Antibody Fv design against a Flavobacterium DUF2442 domain-containing protein

Target sequence: MLKVTRIVEINQYTLTCEFDSGAVKKLDILPLIENQKHLNGVASLKNKTLFDQVAVGPMGEVFWPNIVNSKSGDVWNYDISPEYVFFHGSDID

Starting Fv: VH: EVQLVESGGGLVQPGGSLRLSCAASGFTFSLASIHWVRQAPGKGLEWVASIYISTDYISYADSVKGRFTISADTSKNTAYLQMNSLRAEDTAVYYCAREGYNYGSGGTLIGFAYWGQGTLVTVSS VL: DIQMTQSPSSLSASVGDRVTITCRASQSILSFFLAWYQQKPGKAPKLLIYSASRLQSGVPSRFSGSRSGTDFTLTISSLQPEDFATYYCQQIRSKSPYTFGQGTKVELK

Here is the predicted structure of the unmutated complex.
């Protein structure tokens, strides 16, 4: 089962992630932030203070706490699956 | 302020058991990692075990696999090292440590940035 | 497993000397996964260098780290009295067991 174990570097909006397989992938998050117009609150991640709060969750996902606002007023995490990071990320050698 | 405080060390006979505790404060424990590192008298550092708490990703050194168990209790902000079937060569100061993450212009993994003061385990007849 | 072979095991130096300690990895590792520590007797280790070449907060600029292939180097440009200690490198990949070098003791000549 594919999981991110650590975020080893944040460079602006690019994350470098280590996986439980030993793989290391680099992914630019900025396009995801800019393309999520129907998820209310995601644009706030352009604020580096909020962006730098990224962590690894229980399912090996990459997440930012308390970012997405629902219609009912609830606040949820914004997350990215470990599979997305692995398959859309670039290898580091 | 990040703090790690080890306790539970002492004198124990070969074949005995001992549980070490690492009480943590000053950070979000459930999102952190805790690592045990030991140092035999006059010797170098030896990594023992690690836990990444949010994913329950656990690893052990070969020298302790099957005898030691690392765990964490998020309700108490405390990690544990259960040591069974102790041998004389397990005699050491045991440190708990936490990986750091350097926020600033770009964050990065910074290795074991935070260490406790250590607790002595002596395995002797 | 990745072995870290550290050299020398000990050295004697005078205040003001340039000191170089080398750590060789048994296989290639990314710089992200290499750290250096200082330890004084009776104290816990202190992180000096992360990502092979980055200074930890509060570490004097006379300390530096570098990489050439599988060789990682810690340099103290002008040794100070407080720098007499034992130094360890460590690889920190989570997939492989974390491995420390065997240590280098830096002593006053």
């Amino acid at each position: 089962m594919l999981k991110v174990t650590r975020i080893v570097e944040i460079n602006q909006y690019t994350l470098t992630c280590e996986f439980d397989s030993g793989a290391v992938k680099k992914l630019d998050i900025l396009p995801l932030i800019e393309n999520q117009k129907h998820l209310n609150g995601v644009a706030s991640l352009k604020n580096k203070t909020l962006f730098d709060q990224v962590a690894v969750g229980p399912m090996g996902e990459v997440f930012w706490p308390n970012i997405v606002n629902s219609k009912s007023g609830d606040v949820w995490n914004y997350d990215i699956s470990p599979e997305y990071v692995f398959f859309h990320g670039s290898d580091i050698d | 302020e990040v703090q790690l405080v080890e306790s539970g060390g002492g004198l124990v006979q070969p074949g005995g058991s001992l549980r070490l505790s690492c009480a943590a404060s000053g950070f979000t424990f459930s999102l952190a990692s805790i690592h045990w590192v030991r140092q035999a008298p006059g010797k170098g550092l030896e990594w023992v075990a690690s836990i990444y708490i949010s994913t329950d990703y656990i690893s052990y050194a070969d020298s302790v696999k099957g005898r030691f168990t690392i765990s964490a209790d998020t309700s108490k902000n405390t990690a544990y090292l259960q040591m069974n079937s102790l041998r004389a060569e397990d005699t050491a100061v045991y440190y708990c440590a936490r990986e750091g993450y350097n926020y600033g212009s770009g964050g990065t993994l910074i290795g074991f940035a935070y260490w406790g003061q250590g607790t002595l385990v002596t395995v002797s007849s | 497993d990745i072995q870290m072979t550290q050299s020398p095991s000990s050295l004697s130096a005078s205040v003001g000397d340039r000191v170089t300690i080398t750590c060789r990895a048994s296989q290639s590792i990314l710089s992200f996964f290499l750290a250096w520590y200082q330890q004084k007797p009776g104290k816990a280790p202190k992180l000096l260098i992360y990502s092979a070449s980055r200074l930890q907060s509060g570490v004097p600029s006379r300390f530096s780290g570098s990489r050439s292939g599988t060789d990682f180097t810690l340099t103290i440009s002008s040794l100070q009295p407080e720098d007499f200690a034992t130094y360890y490198c460590q690889q920190i990949r989570s997939k492989s067991p974390y491995t420390f070098g065997q240590g280098t003791k830096v002593e006053l000549k």

The site centred on the target strand from Thr5 to Ile10 and the nearby stretch from Thr16 to Val24. The heavy chain (HC) paired its CDR-H3 backbone with target Val8 and Ile10, the light chain (LC) covered target Glu18 and Val24, and both met at target Arg6. All structures and binding effects were predicted computationally, not measured. Numbering is sequential along each chain.

In step 1, carrying HC Glu99 to Ala, HC Gly104 to Thr and LC Phe32 to Ser, the complex was predicted to be far less stable than with the starting parent sequence. HC Glu99 had formed a salt bridge with target Arg6, LC Phe32 had rested on target Val8, Glu9 and Thr16, and HC Gly104 had grazed target Asp52. The variant could not be placed reliably. Losing the charge or the ring was a plausible cause, but no change was isolated.

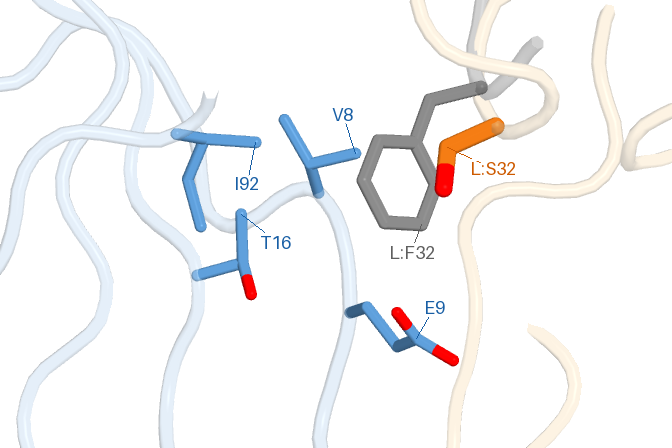
LC Phe32 to Ser, with the old side chain gray, the new one orange, and target Val8, Glu9, Thr16 and Ile92 blue. Throughout, dashed lines are the polar contacts of just the one model drawn; the text goes by what most predictions agree on, which may be fewer bonds.

In step 2, the CDR-H2 change HC Ser54 to Gly left predicted binding about as it was, and the parent sequence stayed. The serine had hydrogen-bonded to the backbone of target Val56, whereas glycine only brushed target Gly57 and Pro58. That bond apparently contributed little.

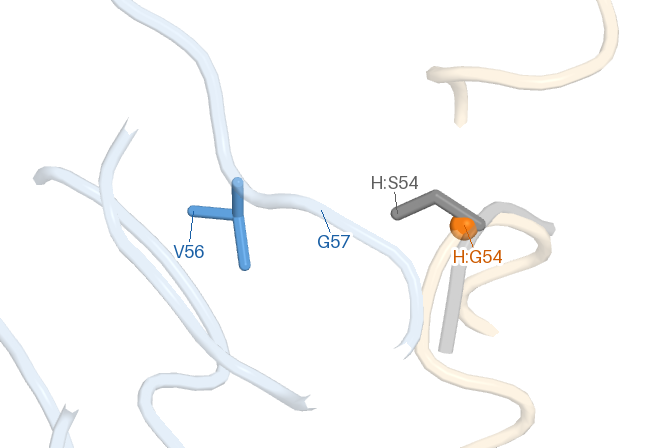
HC Ser54 to Gly, beside target Val56 and Gly57.

Step 3, LC Ile92 to Ala in CDR-L3, gave no appreciable computed change from the parent sequence and was not kept. Either residue hydrogen-bonded to target Arg6 through its own backbone, which may explain the tolerance. Elsewhere, HC Tyr57 reached target Asp20 and LC Arg93 gained a salt bridge with target Glu18, without net benefit.

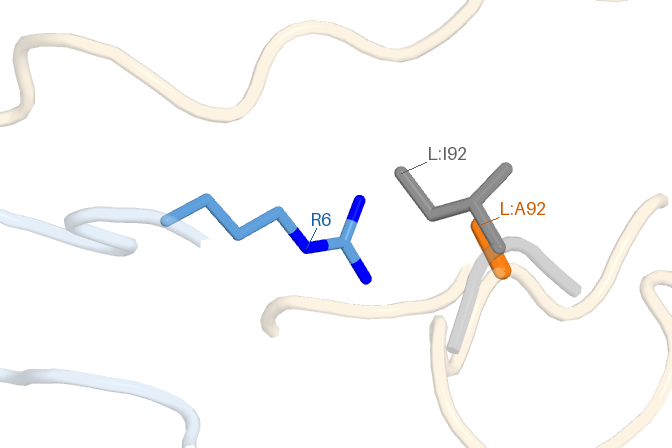
LC Ile92 to Ala, beside target Arg6.

Introduced in step 4, HC Leu109 to Phe in CDR-H3 roughly preserved predicted binding and was not adopted. Both residues lay against target Arg6 and Val8 and paired with the Val8 backbone, suggesting room for either hydrophobic shape. Target Arg6 gained a hydrogen bond with LC Tyr98 but lost its packing against HC Tyr52.

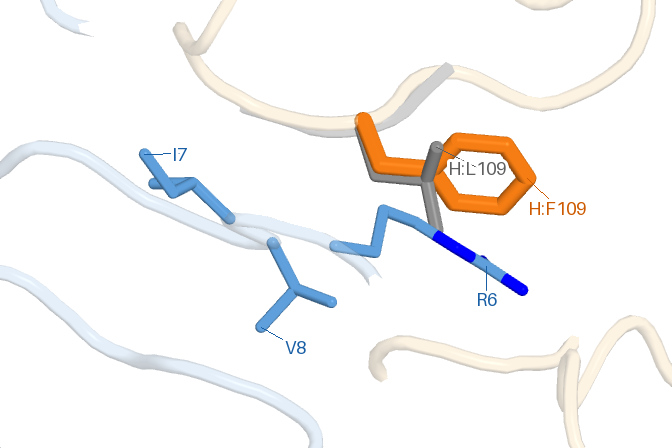
HC Leu109 to Phe, with target Arg6, Ile7 and Val8.

With HC Ser54 to Met in step 5, the modelled complex appeared more stable, and this variant became the parent sequence. The hydrogen bond to target Val56 gave way to packing against target Gly57 and Pro58. A flexible nonpolar side chain probably suited that surface better than serine or glycine, which were too short to cover it. HC Gly106 also gained a backbone hydrogen bond with target Ile10.

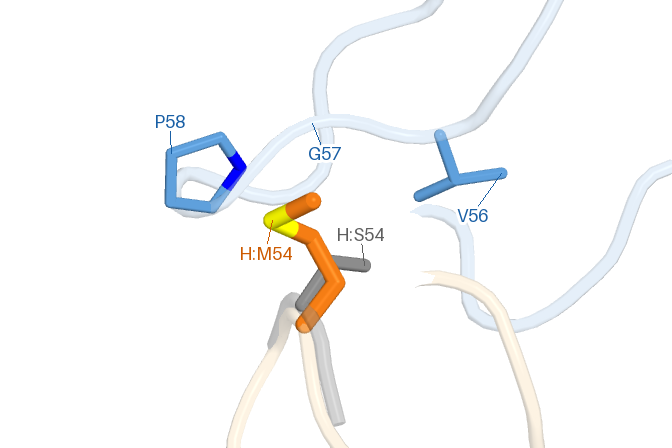
HC Ser54 to Met, with target Val56, Gly57 and Pro58.

In step 6, HC Thr108 to Glu in CDR-H3, with LC Leu30 to Ile and LC Phe33 to Ser in CDR-L1, greatly weakened predicted binding, and the set was dropped. HC Thr108 had skimmed target Val8 and Glu9, LC Leu30 had leaned on target Val24 and Ile92, and LC Phe33 had covered target Val8, Glu18 and Val24. No dependable bound structure emerged. Removing the ring or placing an acid near target Glu9 could have been responsible, but the effects were not separable.

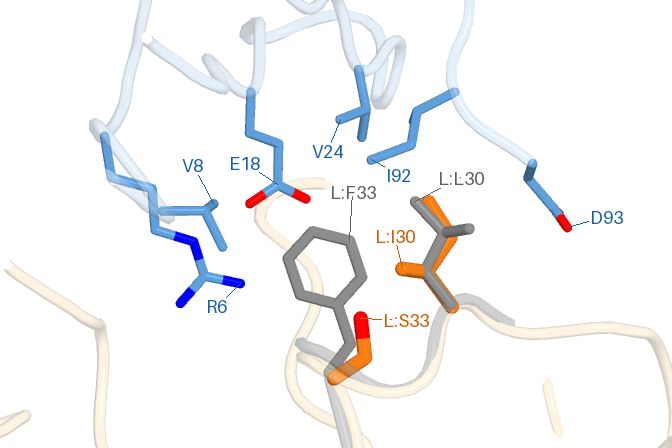
LC Leu30 to Ile and LC Phe33 to Ser, with target Val8, Glu18, Val24 and Ile92.

Step 7 combined HC Tyr52 to Phe, LC Leu30 to Gly and LC Lys95 to Gln: a predicted improvement, and the new parent sequence. HC Phe52, in CDR-H2, still lay against target Arg6 but lacked the tyrosine's hydrogen bond. LC Gly30 gave up the leucine's packing and only grazed target Asp93, while LC Gln95 kept the lysine's contacts with target Ser21 and Gly22. LC Phe32 reached target Ile92, and LC Arg93 formed a salt bridge with target Glu18. This step alone could not assign the gain.

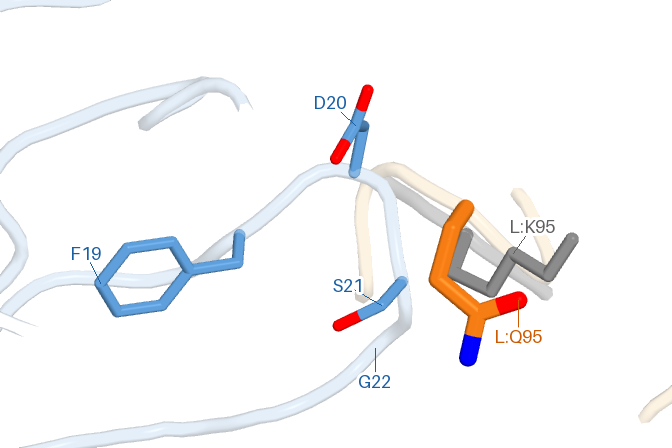
LC Lys95 to Gln, with target Phe19, Asp20, Ser21 and Gly22.

Built into the parent sequence in step 8, HC Met54 to Ser, LC Ile92 to Glu and LC Ser94 to Lys sharply loosened predicted binding and were discarded. HC Ser54 traded the methionine's packing for the earlier bond to target Val56, undoing step 5. LC Glu92 kept the backbone bond to target Arg6. LC Ser94's side-chain hydrogen bonds to target Thr5 and Glu18 were lost, although the lysine pressed against Thr5 and Arg6, bonded to the Thr5 backbone and kept its own backbone bond to Glu18. Losing that small hydroxyl may have added to the cost.

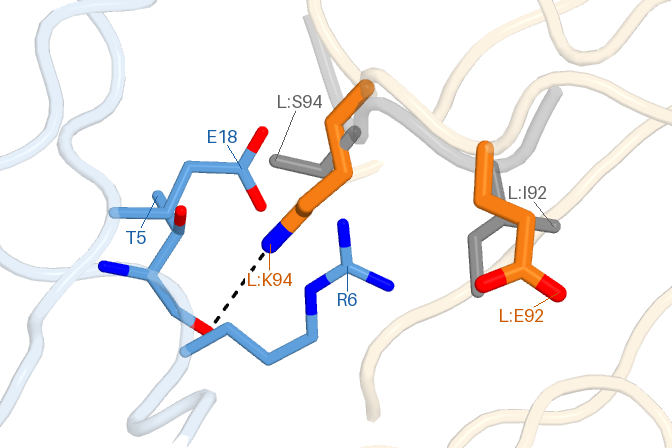
LC Ser94 to Lys and LC Ile92 to Glu, with target Thr5, Arg6 and Glu18.

Carrying HC Phe52 to Tyr in step 9, the complex was computed to be less stable, so phenylalanine stayed. The hydrogen bond to target Arg6 returned and LC Phe33 also met that arginine, while HC Tyr57 lost target Asp20. This reversal suggested that HC Phe52 had contributed to step 7, perhaps because the hydroxyl's bond did not repay its removal from water.

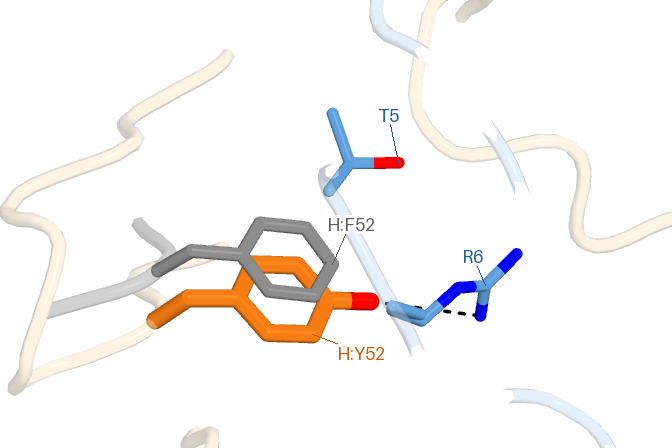
HC Phe52 to Tyr, beside target Thr5 and Arg6.

In step 10, the CDR-H3 change HC Gly106 to Asn left expected binding essentially unaltered and was not retained. Glycine had lightly touched target Ile10, and asparagine made similarly faint contact with target Glu9, Ile10 and Asn11, consistent with a peripheral position. LC Gln95 lost contact with target Ser21.

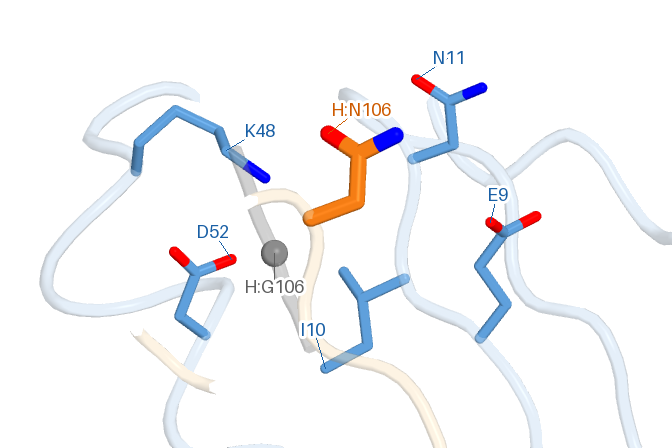
HC Gly106 to Asn, with target Glu9, Ile10, Asn11, Lys48 and Asp52.

Step 11, HC Phe52 to Trp, was a predicted regression from the parent sequence and was set aside. Either ring rested against target Arg6. LC Gln95 again lost target Ser21, but that had been harmless in step 10, so the contacts did not explain the result. The position may have disfavored rings larger or more polar than phenylalanine.

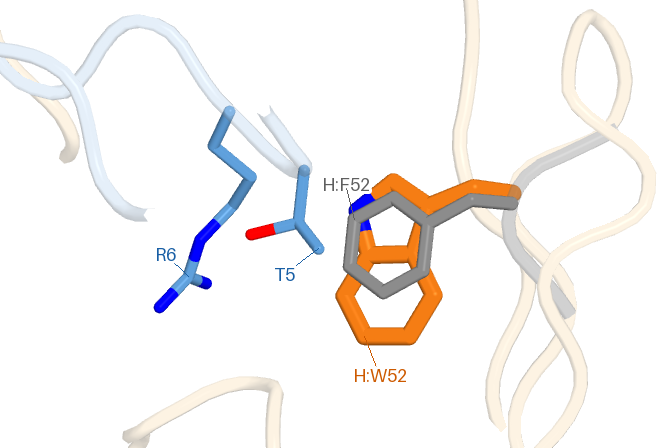
HC Phe52 to Trp, beside target Thr5 and Arg6.

Placed in the parent sequence in step 12, HC Thr108 to Val approximately maintained modelled binding, and threonine stayed. These similarly shaped residues both just skimmed target Val8 and Glu9, so the hydroxyl seemed to add little in this background.

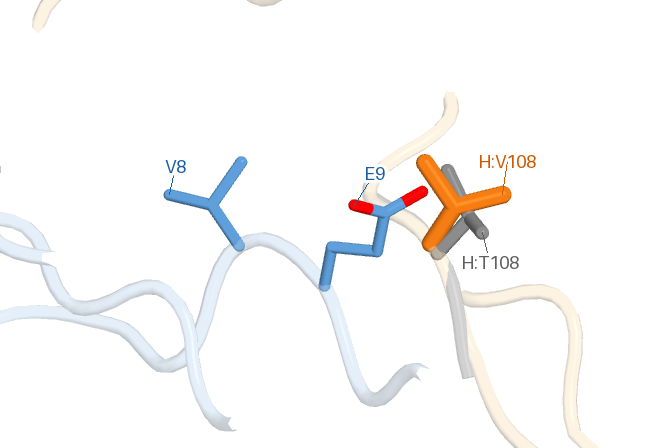
HC Thr108 to Val, beside target Val8 and Glu9.

With HC Tyr103 to Arg in step 13, the predicted complex appeared more stable, and the change entered the parent sequence. Neither residue at this CDR-H3 position held a persistent target contact, but HC Thr108 now hydrogen-bonded to and nestled against target Glu9. A shift in the loop or longer-range attraction to the target's acidic residues might have helped, though no direct contact explained the gain.

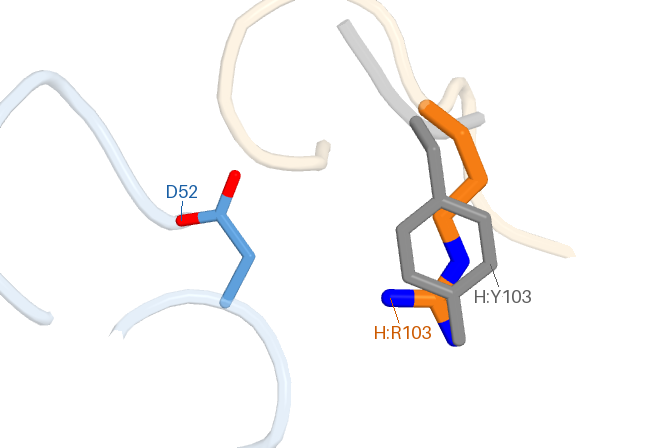
HC Tyr103 to Arg, with target Asp52.

In step 14, the CDR-L3 change LC Arg93 to Leu severely weakened predicted binding and was rejected. Arginine had formed a salt bridge with target Glu18 and a hydrogen bond to the backbone of target Gly22. Leucine could supply neither, the likely cause, and scarcely reached target Arg6 and Glu18. Packing was also lost between HC Thr108 and target Glu9, and between LC Gln95 and target Asp20.

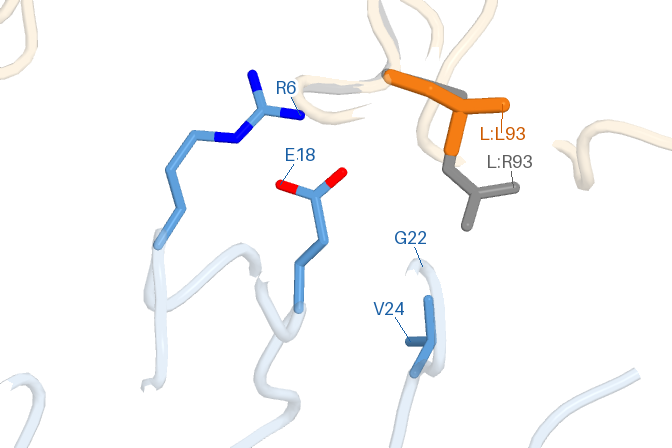
LC Arg93 to Leu, with target Arg6, Glu18, Gly22 and Val24.

Step 15, LC Phe33 to Tyr, was a large computed regression, and the parent sequence stood. The ring stayed on target Val8 and Glu18 and gained a hydrogen bond to Glu18, but left target Val24. LC Arg93 lost its salt bridge, suggesting that the hydroxyl competed for target Glu18. CDR-H3 contacts changed too: HC Arg103 bonded to the backbone of target Asp52 and Val54, HC Thr108 switched from target Glu9 to the Ile7 backbone, and HC Gly107 lost its pairing with target Ile10.

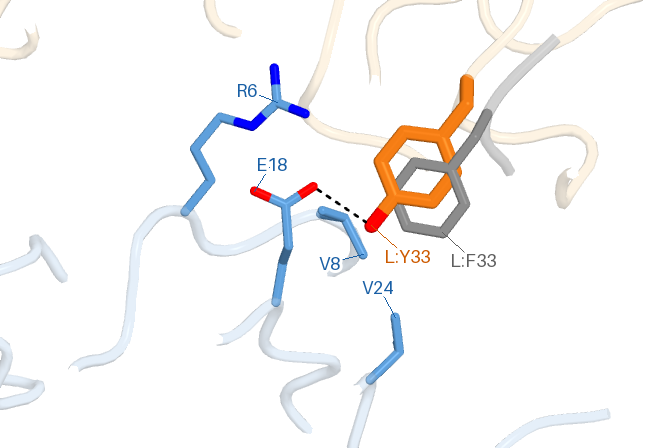
LC Phe33 to Tyr, with target Arg6, Val8, Glu18 and Val24.

Introduced together in step 16, HC Phe52 to Glu, HC Glu99 to Trp and HC Gly107 to Ile greatly loosened predicted binding and were not kept. Target Arg6 lost the ring, the salt bridge and a hydrogen bond with LC Tyr98, while HC Glu52 and Trp99 hardly reached it. HC Tyr57 also left target Thr5 and Asp20. HC Ile107 kept the backbone pairing with target Ile10 and added packing against Ile10 and Asp52. Stripping target Arg6 of its partners probably dominated, although no change was tested alone.

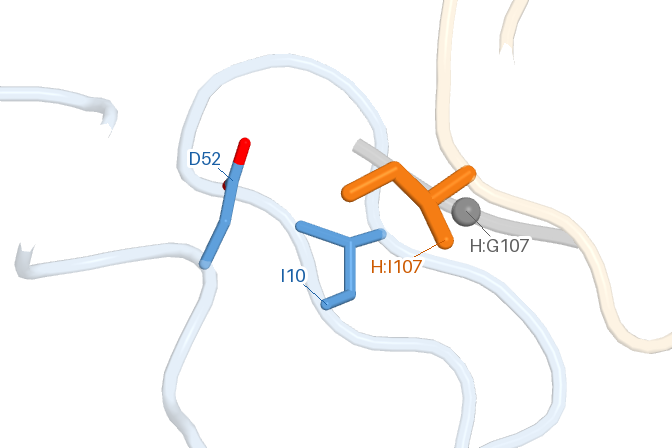
HC Gly107 to Ile, beside target Ile10 and Asp52.

The best design came from step 13 and was predicted to bind far better than the start. It carried HC Tyr52 to Phe, HC Ser54 to Met, HC Tyr103 to Arg, LC Leu30 to Gly and LC Lys95 to Gln.

Final Fv: VH: EVQLVESGGGLVQPGGSLRLSCAASGFTFSLASIHWVRQAPGKGLEWVASIFIMTDYISYADSVKGRFTISADTSKNTAYLQMNSLRAEDTAVYYCAREGYNRGSGGTLIGFAYWGQGTLVTVSS VL: DIQMTQSPSSLSASVGDRVTITCRASQSIGSFFLAWYQQKPGKAPKLLIYSASRLQSGVPSRFSGSRSGTDFTLTISSLQPEDFATYYCQQIRSQSPYTFGQGTKVELK

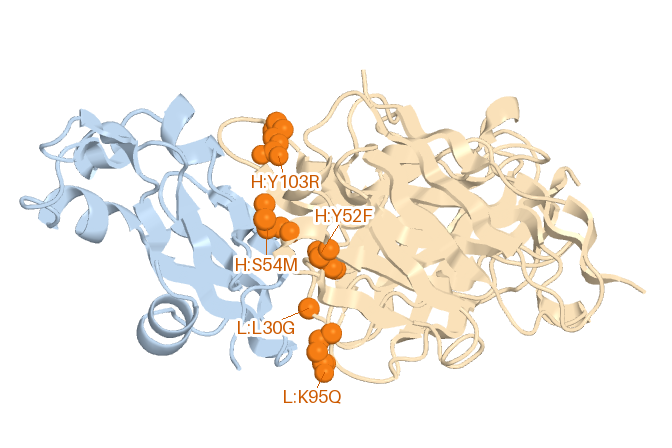
The whole final complex, with the target pale blue, the binder pale orange and side chains that differ from the start as orange spheres.

Overall, the predictions favored charge partners for target Arg6 and Glu18, flanked by nonpolar rings. Target Arg6 was best served by acidic HC Glu99 and by HC Phe52, and target Glu18 by basic LC Arg93 and the small hydroxyl of LC Ser94. Hydrophobic LC Phe32, LC Phe33 and HC Leu109 covered target Val8, while the backbone of HC Gly107 and Leu109 paired with that strand. The evidence for HC Glu99, LC Phe32 and LC Ser94 came only from contacts and combined changes.

At the edges, the predictions favored methionine at HC 54 over target Gly57 and Pro58, and arginine at HC 103, and they tolerated the single changes tried at HC 106, 108 and 109 and LC 92. They argued against removing the salt bridges, using tyrosine or tryptophan at HC 52, or using tyrosine at LC 33, even where a new hydrogen bond formed.